Antibody design against a YkgJ family cysteine cluster protein

Our target is a YkgJ family cysteine cluster protein from Spirochaetota.

Here is the target sequence: MNEQWYAPGVNFSCTRCSRCCRHDSGYVFLSEDDIRTLRHHLSLSRKDFIQQYCTVVDFSVAKRVSLKEQENFDCIFWKDGGCSVYEARPLQCRAYPFWERHMESKKDWDALEHECPGINAGAHHSREEIEDWLRARKNSPLTERG

Here is the starting antibody Fv, each chain numbered sequentially: VH: QVQLQESGPGLVKPSETLSLTCTVSGFSVTSAAMHWVRQAPGKGLEWLGVIYSNGETEYNTPFTSRLTISVDTSKNQFSLKLSSVTAADTAVYYCARADYGPLDHWGQGTLVTVSS VL: EIVLTQSPDFQSVTPKEKVTITCRASQSVLLELHWYQQKPDQSPKLLIKHASKLESGIPSRFSGSGSGTDFTLTINSLEAEDAATYYCQQTISDPETFGQGTKLEIK

In silico complex, binder last:
């Protein structure tokens, strides 16, 4: 459908509450661009970055590379009240909350309010801005190579 | 206290190999990514390459056939060899350490002149 | 290769004034843009890391801003000791590259 419920735009601002980084197990899947950005940020070779910070997740139809989690299910980069690699965050994290599954319906979008206090608050984001994020994710294929 | 110091000959003949050593102290040369950067007289900074803690290297494109960066862990040193030099390779050569991307510590630099 | 273009190439400046130097990247570098100061016959010195983070020991009159492709270094009240050449650097991809430099001189 070319007519989207979010055509008038939505409101969102990150409140830095960190719930997306903490306590709930979840995958942060990486593209080759994400790996390059992170490993350069950390001054590591690709091999050492994968070994230290990533795990390979094997789905029946594909492999994916995800960031590791700490024992308490925090993101491996959660540290001292924030993301220790904030400047080099993967596209998945930078694009939040503008993911395809969140934008499928207003119901899916509004459901995010339970997890993120910035949803339906703060700055206005136009249809064009939302679609730029969705396009950026489609144009950044996830790597299968660990 | 972190320190880096370049050493090597200040004069190299054309077509020969430029060879420099960077001696580091205050950290292990294998605990960080180590870079070489040069600056021709009156010109800007030119990134040459990096050696990572696992020994992998990456070189700037024009130098891929002439440049070798290596590490000597027993001496806490890393080195640069640039083969087939010309007058265009006359520059001050800096070694530097990367800390989360940027080069936070630099050596004093050593001038290498390529001349007959 | 990512080309970094600085503006201006040269600027003659008056003490205590605000100075702005720009760096434009040929493609997005996110926040992986750093600024260095180089005084004559000295090694470069890291000023600003990751677009806007002041390096330890650097005076607060220096600040950085920007993201993606457009970045700015600001000297809020210029001092005579700030006469130097300034370079931006990107570290998001190989080869790492520097801008061509901006030379500041005191009037």

Every structure and binding effect we discuss is a model's prediction, not a laboratory result.

The first candidate combines heavy-chain Glu58→Asp and Ala98→Ser with light-chain Ile92→Pro and Asp94→Ser. Both original acids form salt bridges with target Arg39, the alanine grazes target Ser43, and the isoleucine rests against target Thr37. It ranks far worse than the starting design, our incumbent. The model cannot place it reliably, perhaps because both partners of the arginine are disturbed.

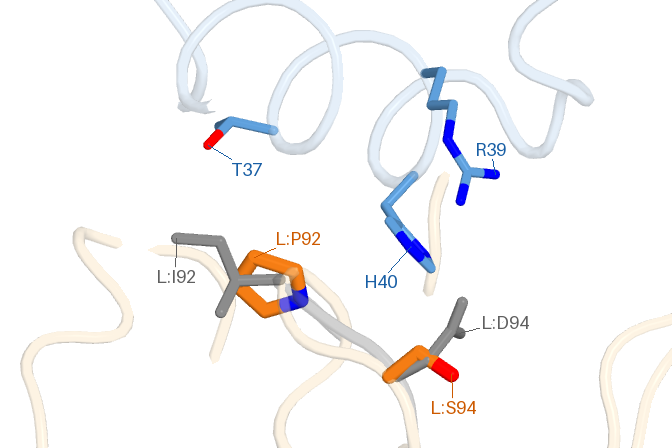
Light-chain Ile92→Pro and Asp94→Ser are overlaid on the incumbent's pose near target Thr37, Arg39 and His40, with old side chains gray, new ones orange and target residues blue. Throughout, dashed lines are the polar contacts of just the one model drawn; the text follows the consensus of the predictions, so the two can differ.

Next come heavy-chain Tyr52→Asn, Asn54→His and Gly101→Leu, with light-chain Asp94→Lys. The tyrosine hydrogen-bonds to target Arg39 and lies along target Ser43, Leu44 and Ser45. The asparagine and glycine hydrogen-bond to target Ser45 and Ser43 respectively, and the aspartate pairs with the arginine. These replacements are predicted to weaken binding greatly. No dependable pose emerges, and putting lysine beside arginine is one of several plausible causes.

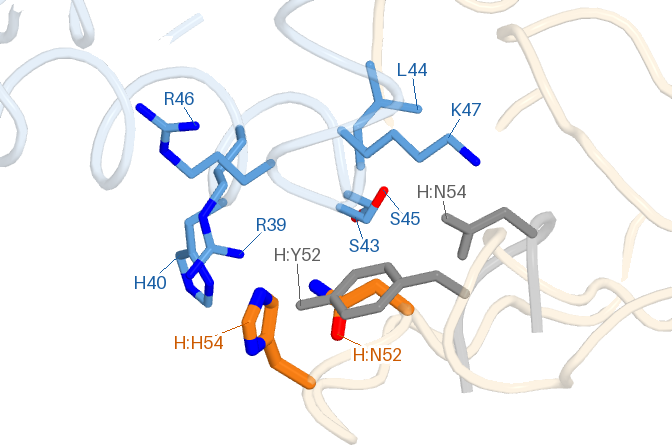
Heavy-chain Tyr52→Asn and Asn54→His appear with target Arg39, His40 and Ser43 through Lys47.

Now consider heavy-chain Tyr52→Phe with light-chain Glu32→Asp, where the original residues hydrogen-bond to target Arg39 and His41 respectively. By the model, this candidate is much less likely to bind. Its placement is uncertain, and either the missing hydroxyl or the shorter acid could be responsible.

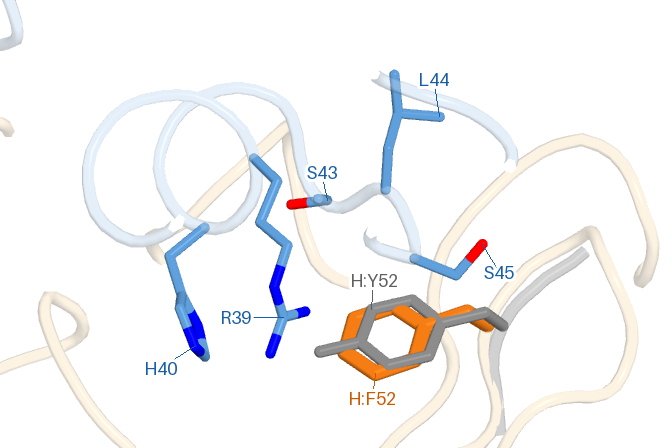
Heavy-chain Tyr52→Phe is overlaid on the incumbent's pose beside target Arg39, His40 and Ser43 through Ser45.

Heavy-chain Glu56→Arg, on its own, changes a residue that leans on target Ser45. It ranks far worse, with no reliable pose. Target Lys47 is nearby, so a long, positive side chain may be repelled.

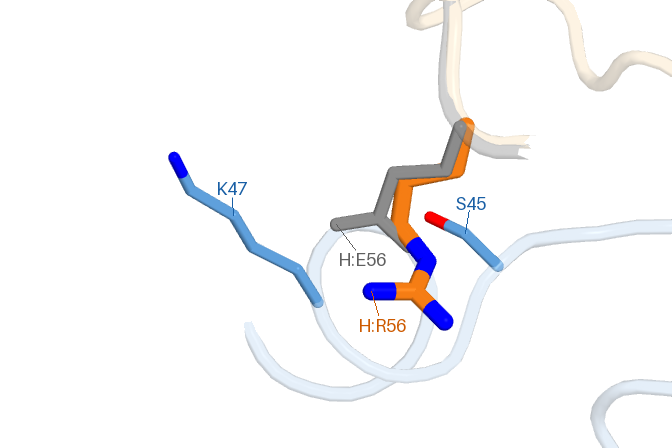
Heavy-chain Glu56→Arg is drawn on the incumbent's pose with target Ser45 and Lys47.

Another single replacement, heavy-chain Tyr52→Thr, exchanges the ring lying along target Ser43 through Ser45 for a small side chain with a hydroxyl. Predicted binding weakens sharply, and the model settles on no pose. Threonine is probably too short to cover that loop or reach target Arg39.

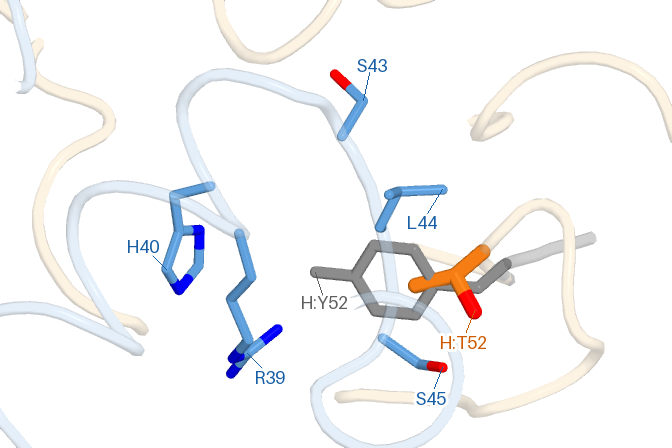
Heavy-chain Tyr52→Thr is superimposed on the incumbent's pose near target Arg39 and Ser43 through Ser45.

We turn to light-chain Glu32→Leu, where the glutamate touches and hydrogen-bonds to target His41. This is predicted to strengthen binding greatly, and the candidate becomes the incumbent. The leucine sits against target Glu87. Elsewhere, heavy-chain Tyr100 gains a backbone hydrogen bond to target His41, light-chain Glu96 gains a hydrogen bond to target His40, and heavy-chain Gly101 loses its bond to target Ser43. A likely explanation is that removing an acid near target Glu87 relieves repulsion, while leucine supplies a neutral surface for packing.

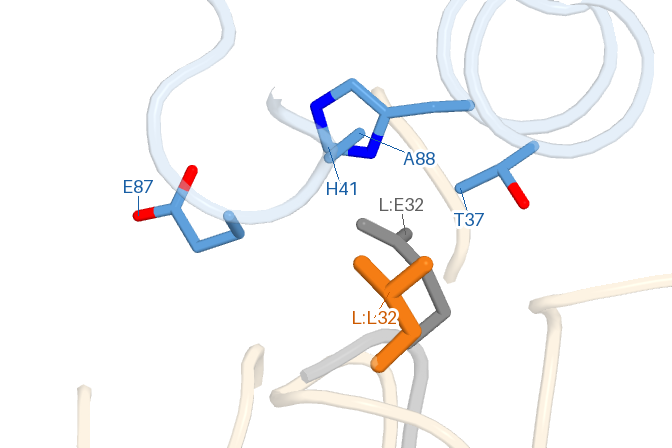
Light-chain Glu32→Leu is shown among target Thr37, His41, Glu87 and Ala88.

On that background come heavy-chain Glu58→Leu and light-chain Leu30→Gln, Leu31→Lys and Ile92→Gln. The original residues contact target Arg39, Arg94, Glu87 and Thr37, in that order. The candidate ranks far worse and cannot be placed with confidence. Making three hydrophobic contacts polar may cost packing, though a salt bridge is removed too.

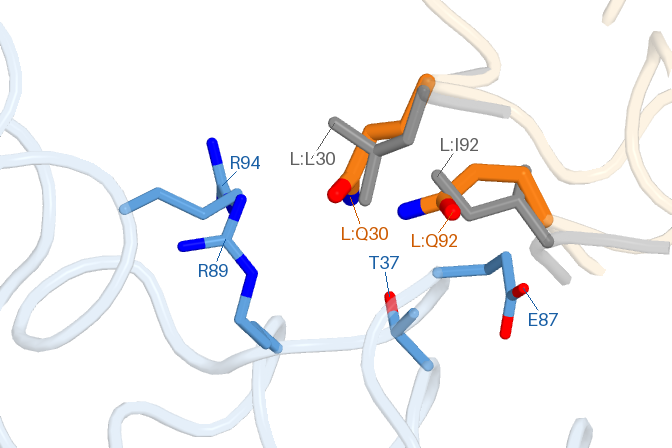
Light-chain Leu30→Gln and Ile92→Gln are overlaid on the incumbent's pose with target Thr37, Glu87, Arg89 and Arg94.

Heavy-chain Ala32→Asn alters a residue in that chain's first binding loop with no persistent target contact. The model finds this candidate less likely to bind. The asparagine makes no lasting contact either, so the contacts do not explain the loss.

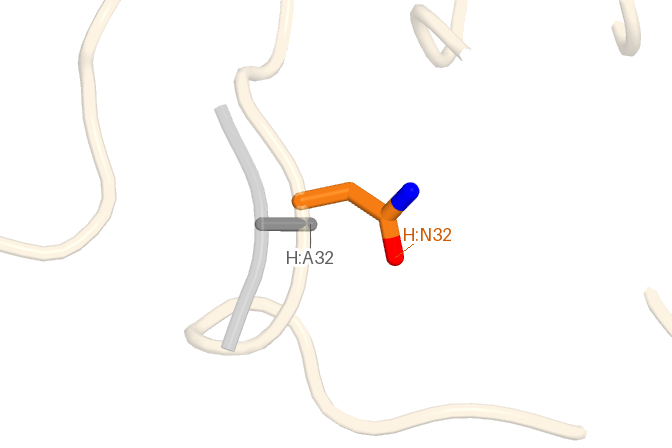
Heavy-chain Ala32→Asn is shown with no target residue close enough to draw.

Now heavy-chain Ala32→Asn comes with heavy-chain Asn54→Asp and Glu58→Leu and light-chain Ile92→Val. The outgoing asparagine touches target Ser45 and Asp48, the glutamate pairs with target Arg39, and the isoleucine meets target Thr37. This candidate ranks better, and all four replacements enter the incumbent.

The valine keeps the packing and adds a backbone hydrogen bond to target Thr37. The aspartate still bonds to target Ser45, despite the like charge of target Asp48. The leucine only brushes target Arg39, and light-chain Thr91 loses a backbone bond to target His40. The smaller valine may let its loop sit closer, but we cannot credit any one replacement.

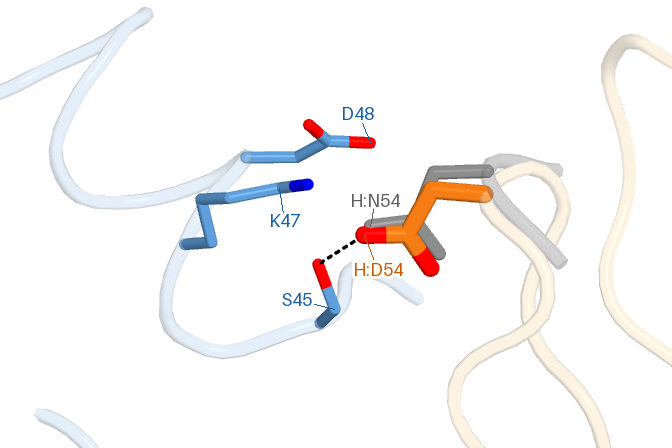
Heavy-chain Asn54→Asp appears beside target Ser45, Lys47 and Asp48.

Our next candidate carries heavy-chain Tyr52→Arg and light-chain Leu30→Phe, Leu32→Ile and Val92→Leu. The tyrosine bonds to target Arg39, while the light-chain residues cover target Arg94, Glu87, Ala88 and Thr37. Binding is predicted to weaken greatly, with no trustworthy pose. Arginine facing arginine could repel, and the reshaped hydrophobic residues may fit poorly.

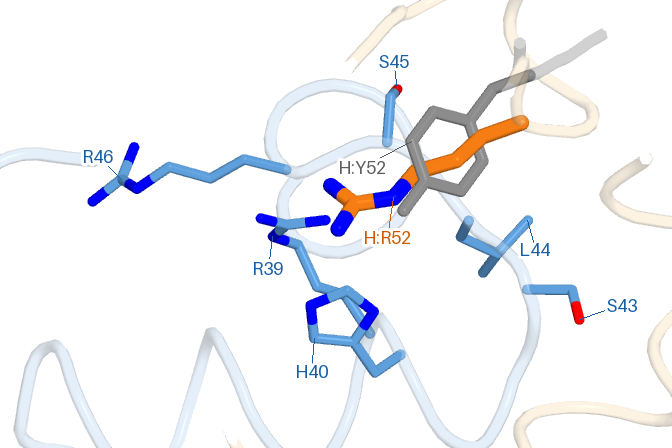
Heavy-chain Tyr52→Arg is drawn on the incumbent's pose near target Arg39, His40 and Ser43 through Arg46.

Heavy-chain Asp54→Asn and light-chain Val92→Ile restore two starting residues, at positions now hydrogen-bonded to target Ser45 and Thr37. The result ranks far worse, and its placement is unresolved. This suggests that the aspartate, the valine or both matter in this background, although an earlier incumbent managed without them.

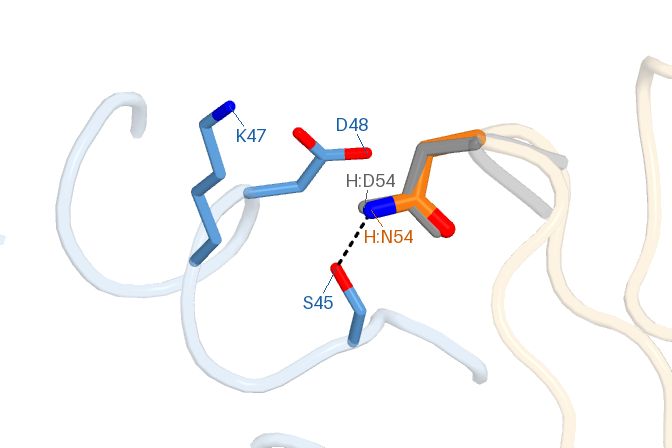
Heavy-chain Asp54→Asn is shown with target Ser45, Lys47 and Asp48.

Then we have heavy-chain Tyr52→Lys with light-chain Leu30→Tyr, Thr91→Pro and Glu96→Val. The first two original residues engage target Arg39 and Arg94 respectively, and the others lightly touch target His40. By the model, binding becomes much less likely. There is no firm pose to inspect, but losing the heavy-chain tyrosine is again a reasonable suspect.

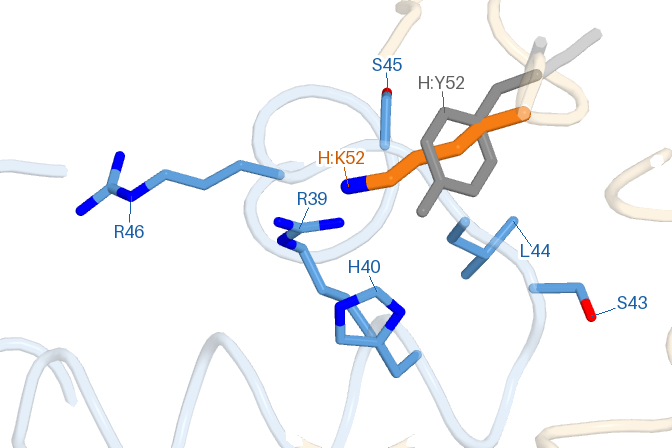
Heavy-chain Tyr52→Lys is overlaid on the incumbent's pose beside target Arg39, His40 and Ser43 through Arg46.

Take heavy-chain Ser28→Pro and Leu58→Glu with light-chain Pro95→Thr and Glu96→Pro. The outgoing leucine and glutamate graze target Arg39 and His40, and the other two make no regular contact. The ranking is about the same, so the incumbent stays. The salt bridge to target Arg39 returns and heavy-chain Gly101 gains backbone bonds to target His41 and Ser43, while heavy-chain Tyr100 and light-chain Val92 lose their backbone bonds. These changes may simply cancel.

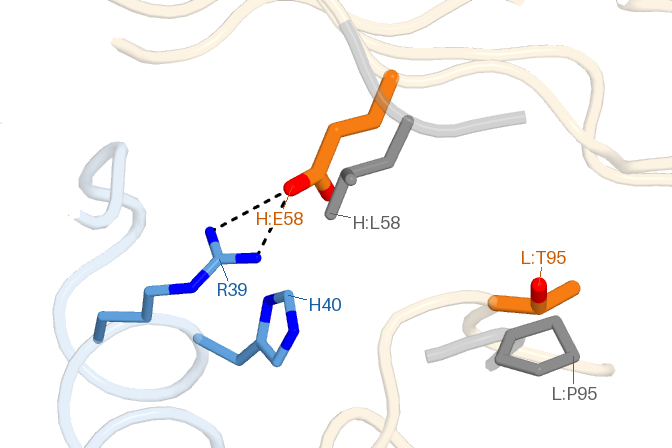
Heavy-chain Leu58→Glu and light-chain Pro95→Thr appear with target Arg39 and His40.

Heavy-chain Thr30→Ser and light-chain Pro95→Thr change two residues with no sustained target contact. The pair is predicted to strengthen binding and gives us a new incumbent. Neither new residue holds on to the target, but light-chain Asp94 now rests against target Arg36. Removing the neighboring proline may let that loop adjust, though neither replacement is tried alone.

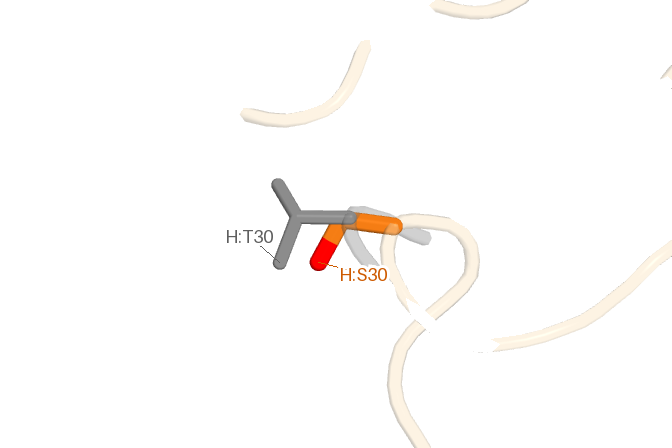
Heavy-chain Thr30→Ser is shown without target residues, as none lies near enough.

Now take heavy-chain Asp54→Asn and Leu58→Glu with light-chain Leu32→Glu and Val92→Ile. These restore starting residues at positions touching target Ser45, Arg39, Glu87 and Thr37, respectively. The candidate ranks far worse and has no dependable pose. Returning an acid near target Glu87 probably hurts, and the asparagine and isoleucine have already fared poorly as a pair of reversions.

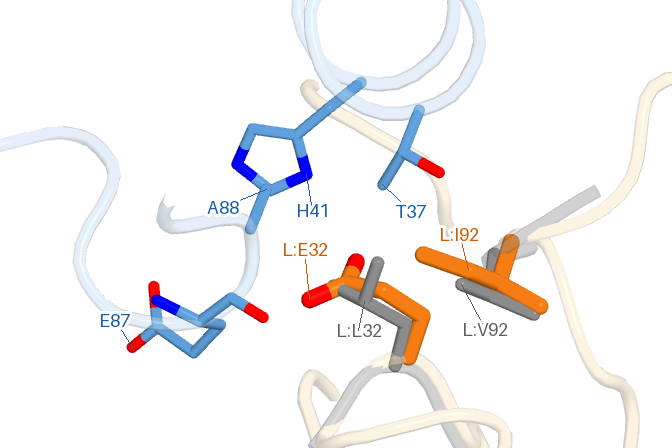
Light-chain Leu32→Glu and Val92→Ile are superimposed on the incumbent's pose with target Thr37, His41, Glu87 and Ala88.

The incumbent is therefore our best design, ranking far better than the start, with a confidently predicted interface. It carries heavy-chain Thr30→Ser, Ala32→Asn, Asn54→Asp and Glu58→Leu, and light-chain Glu32→Leu, Ile92→Val and Pro95→Thr.

Here is its sequence: VH: QVQLQESGPGLVKPSETLSLTCTVSGFSVSSNAMHWVRQAPGKGLEWLGVIYSDGETLYNTPFTSRLTISVDTSKNQFSLKLSSVTAADTAVYYCARADYGPLDHWGQGTLVTVSS VL: EIVLTQSPDFQSVTPKEKVTITCRASQSVLLLLHWYQQKPDQSPKLLIKHASKLESGIPSRFSGSGSGTDFTLTINSLEAEDAATYYCQQTVSDTETFGQGTKLEIK

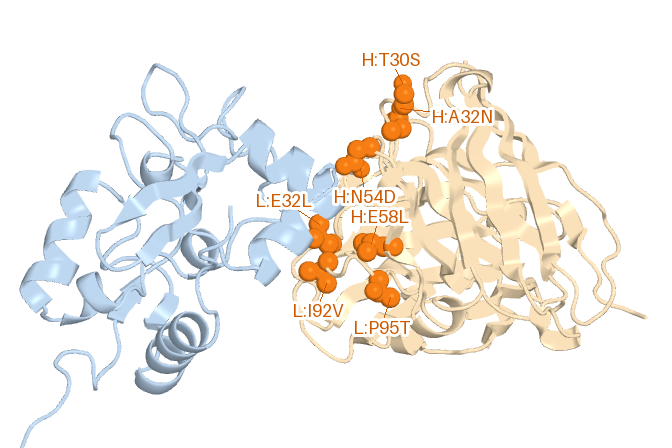
The whole final complex shows the target in pale blue and the binder in pale orange, with side chains that differ from the start as orange spheres.

So what does this target want? The predictions favor hydrophobic side chains at light-chain Leu30, Leu31 and Leu32, against target Tyr86, Glu87, Ala88 and Arg94, with light-chain Lys53 supplying a countercharge to the glutamate. They favor heavy-chain Tyr52, whose ring covers target Ser43 through Ser45 while it hydrogen-bonds to target Arg39 and His40. The best model also keeps heavy-chain Tyr100 against target His41 and Leu42, and an acid, light-chain Asp94, paired with target Arg39. Heavy-chain Asp54 and the compact light-chain Val92 are supported only jointly, whereas the salt bridge from heavy-chain Glu58 appears dispensable in their company.

The predictions argue against an acid in place of light-chain Leu32 and against arginine in place of heavy-chain Glu56. They also discourage replacing heavy-chain Tyr52: every candidate lacking it ranks far worse, although only threonine is tried there alone.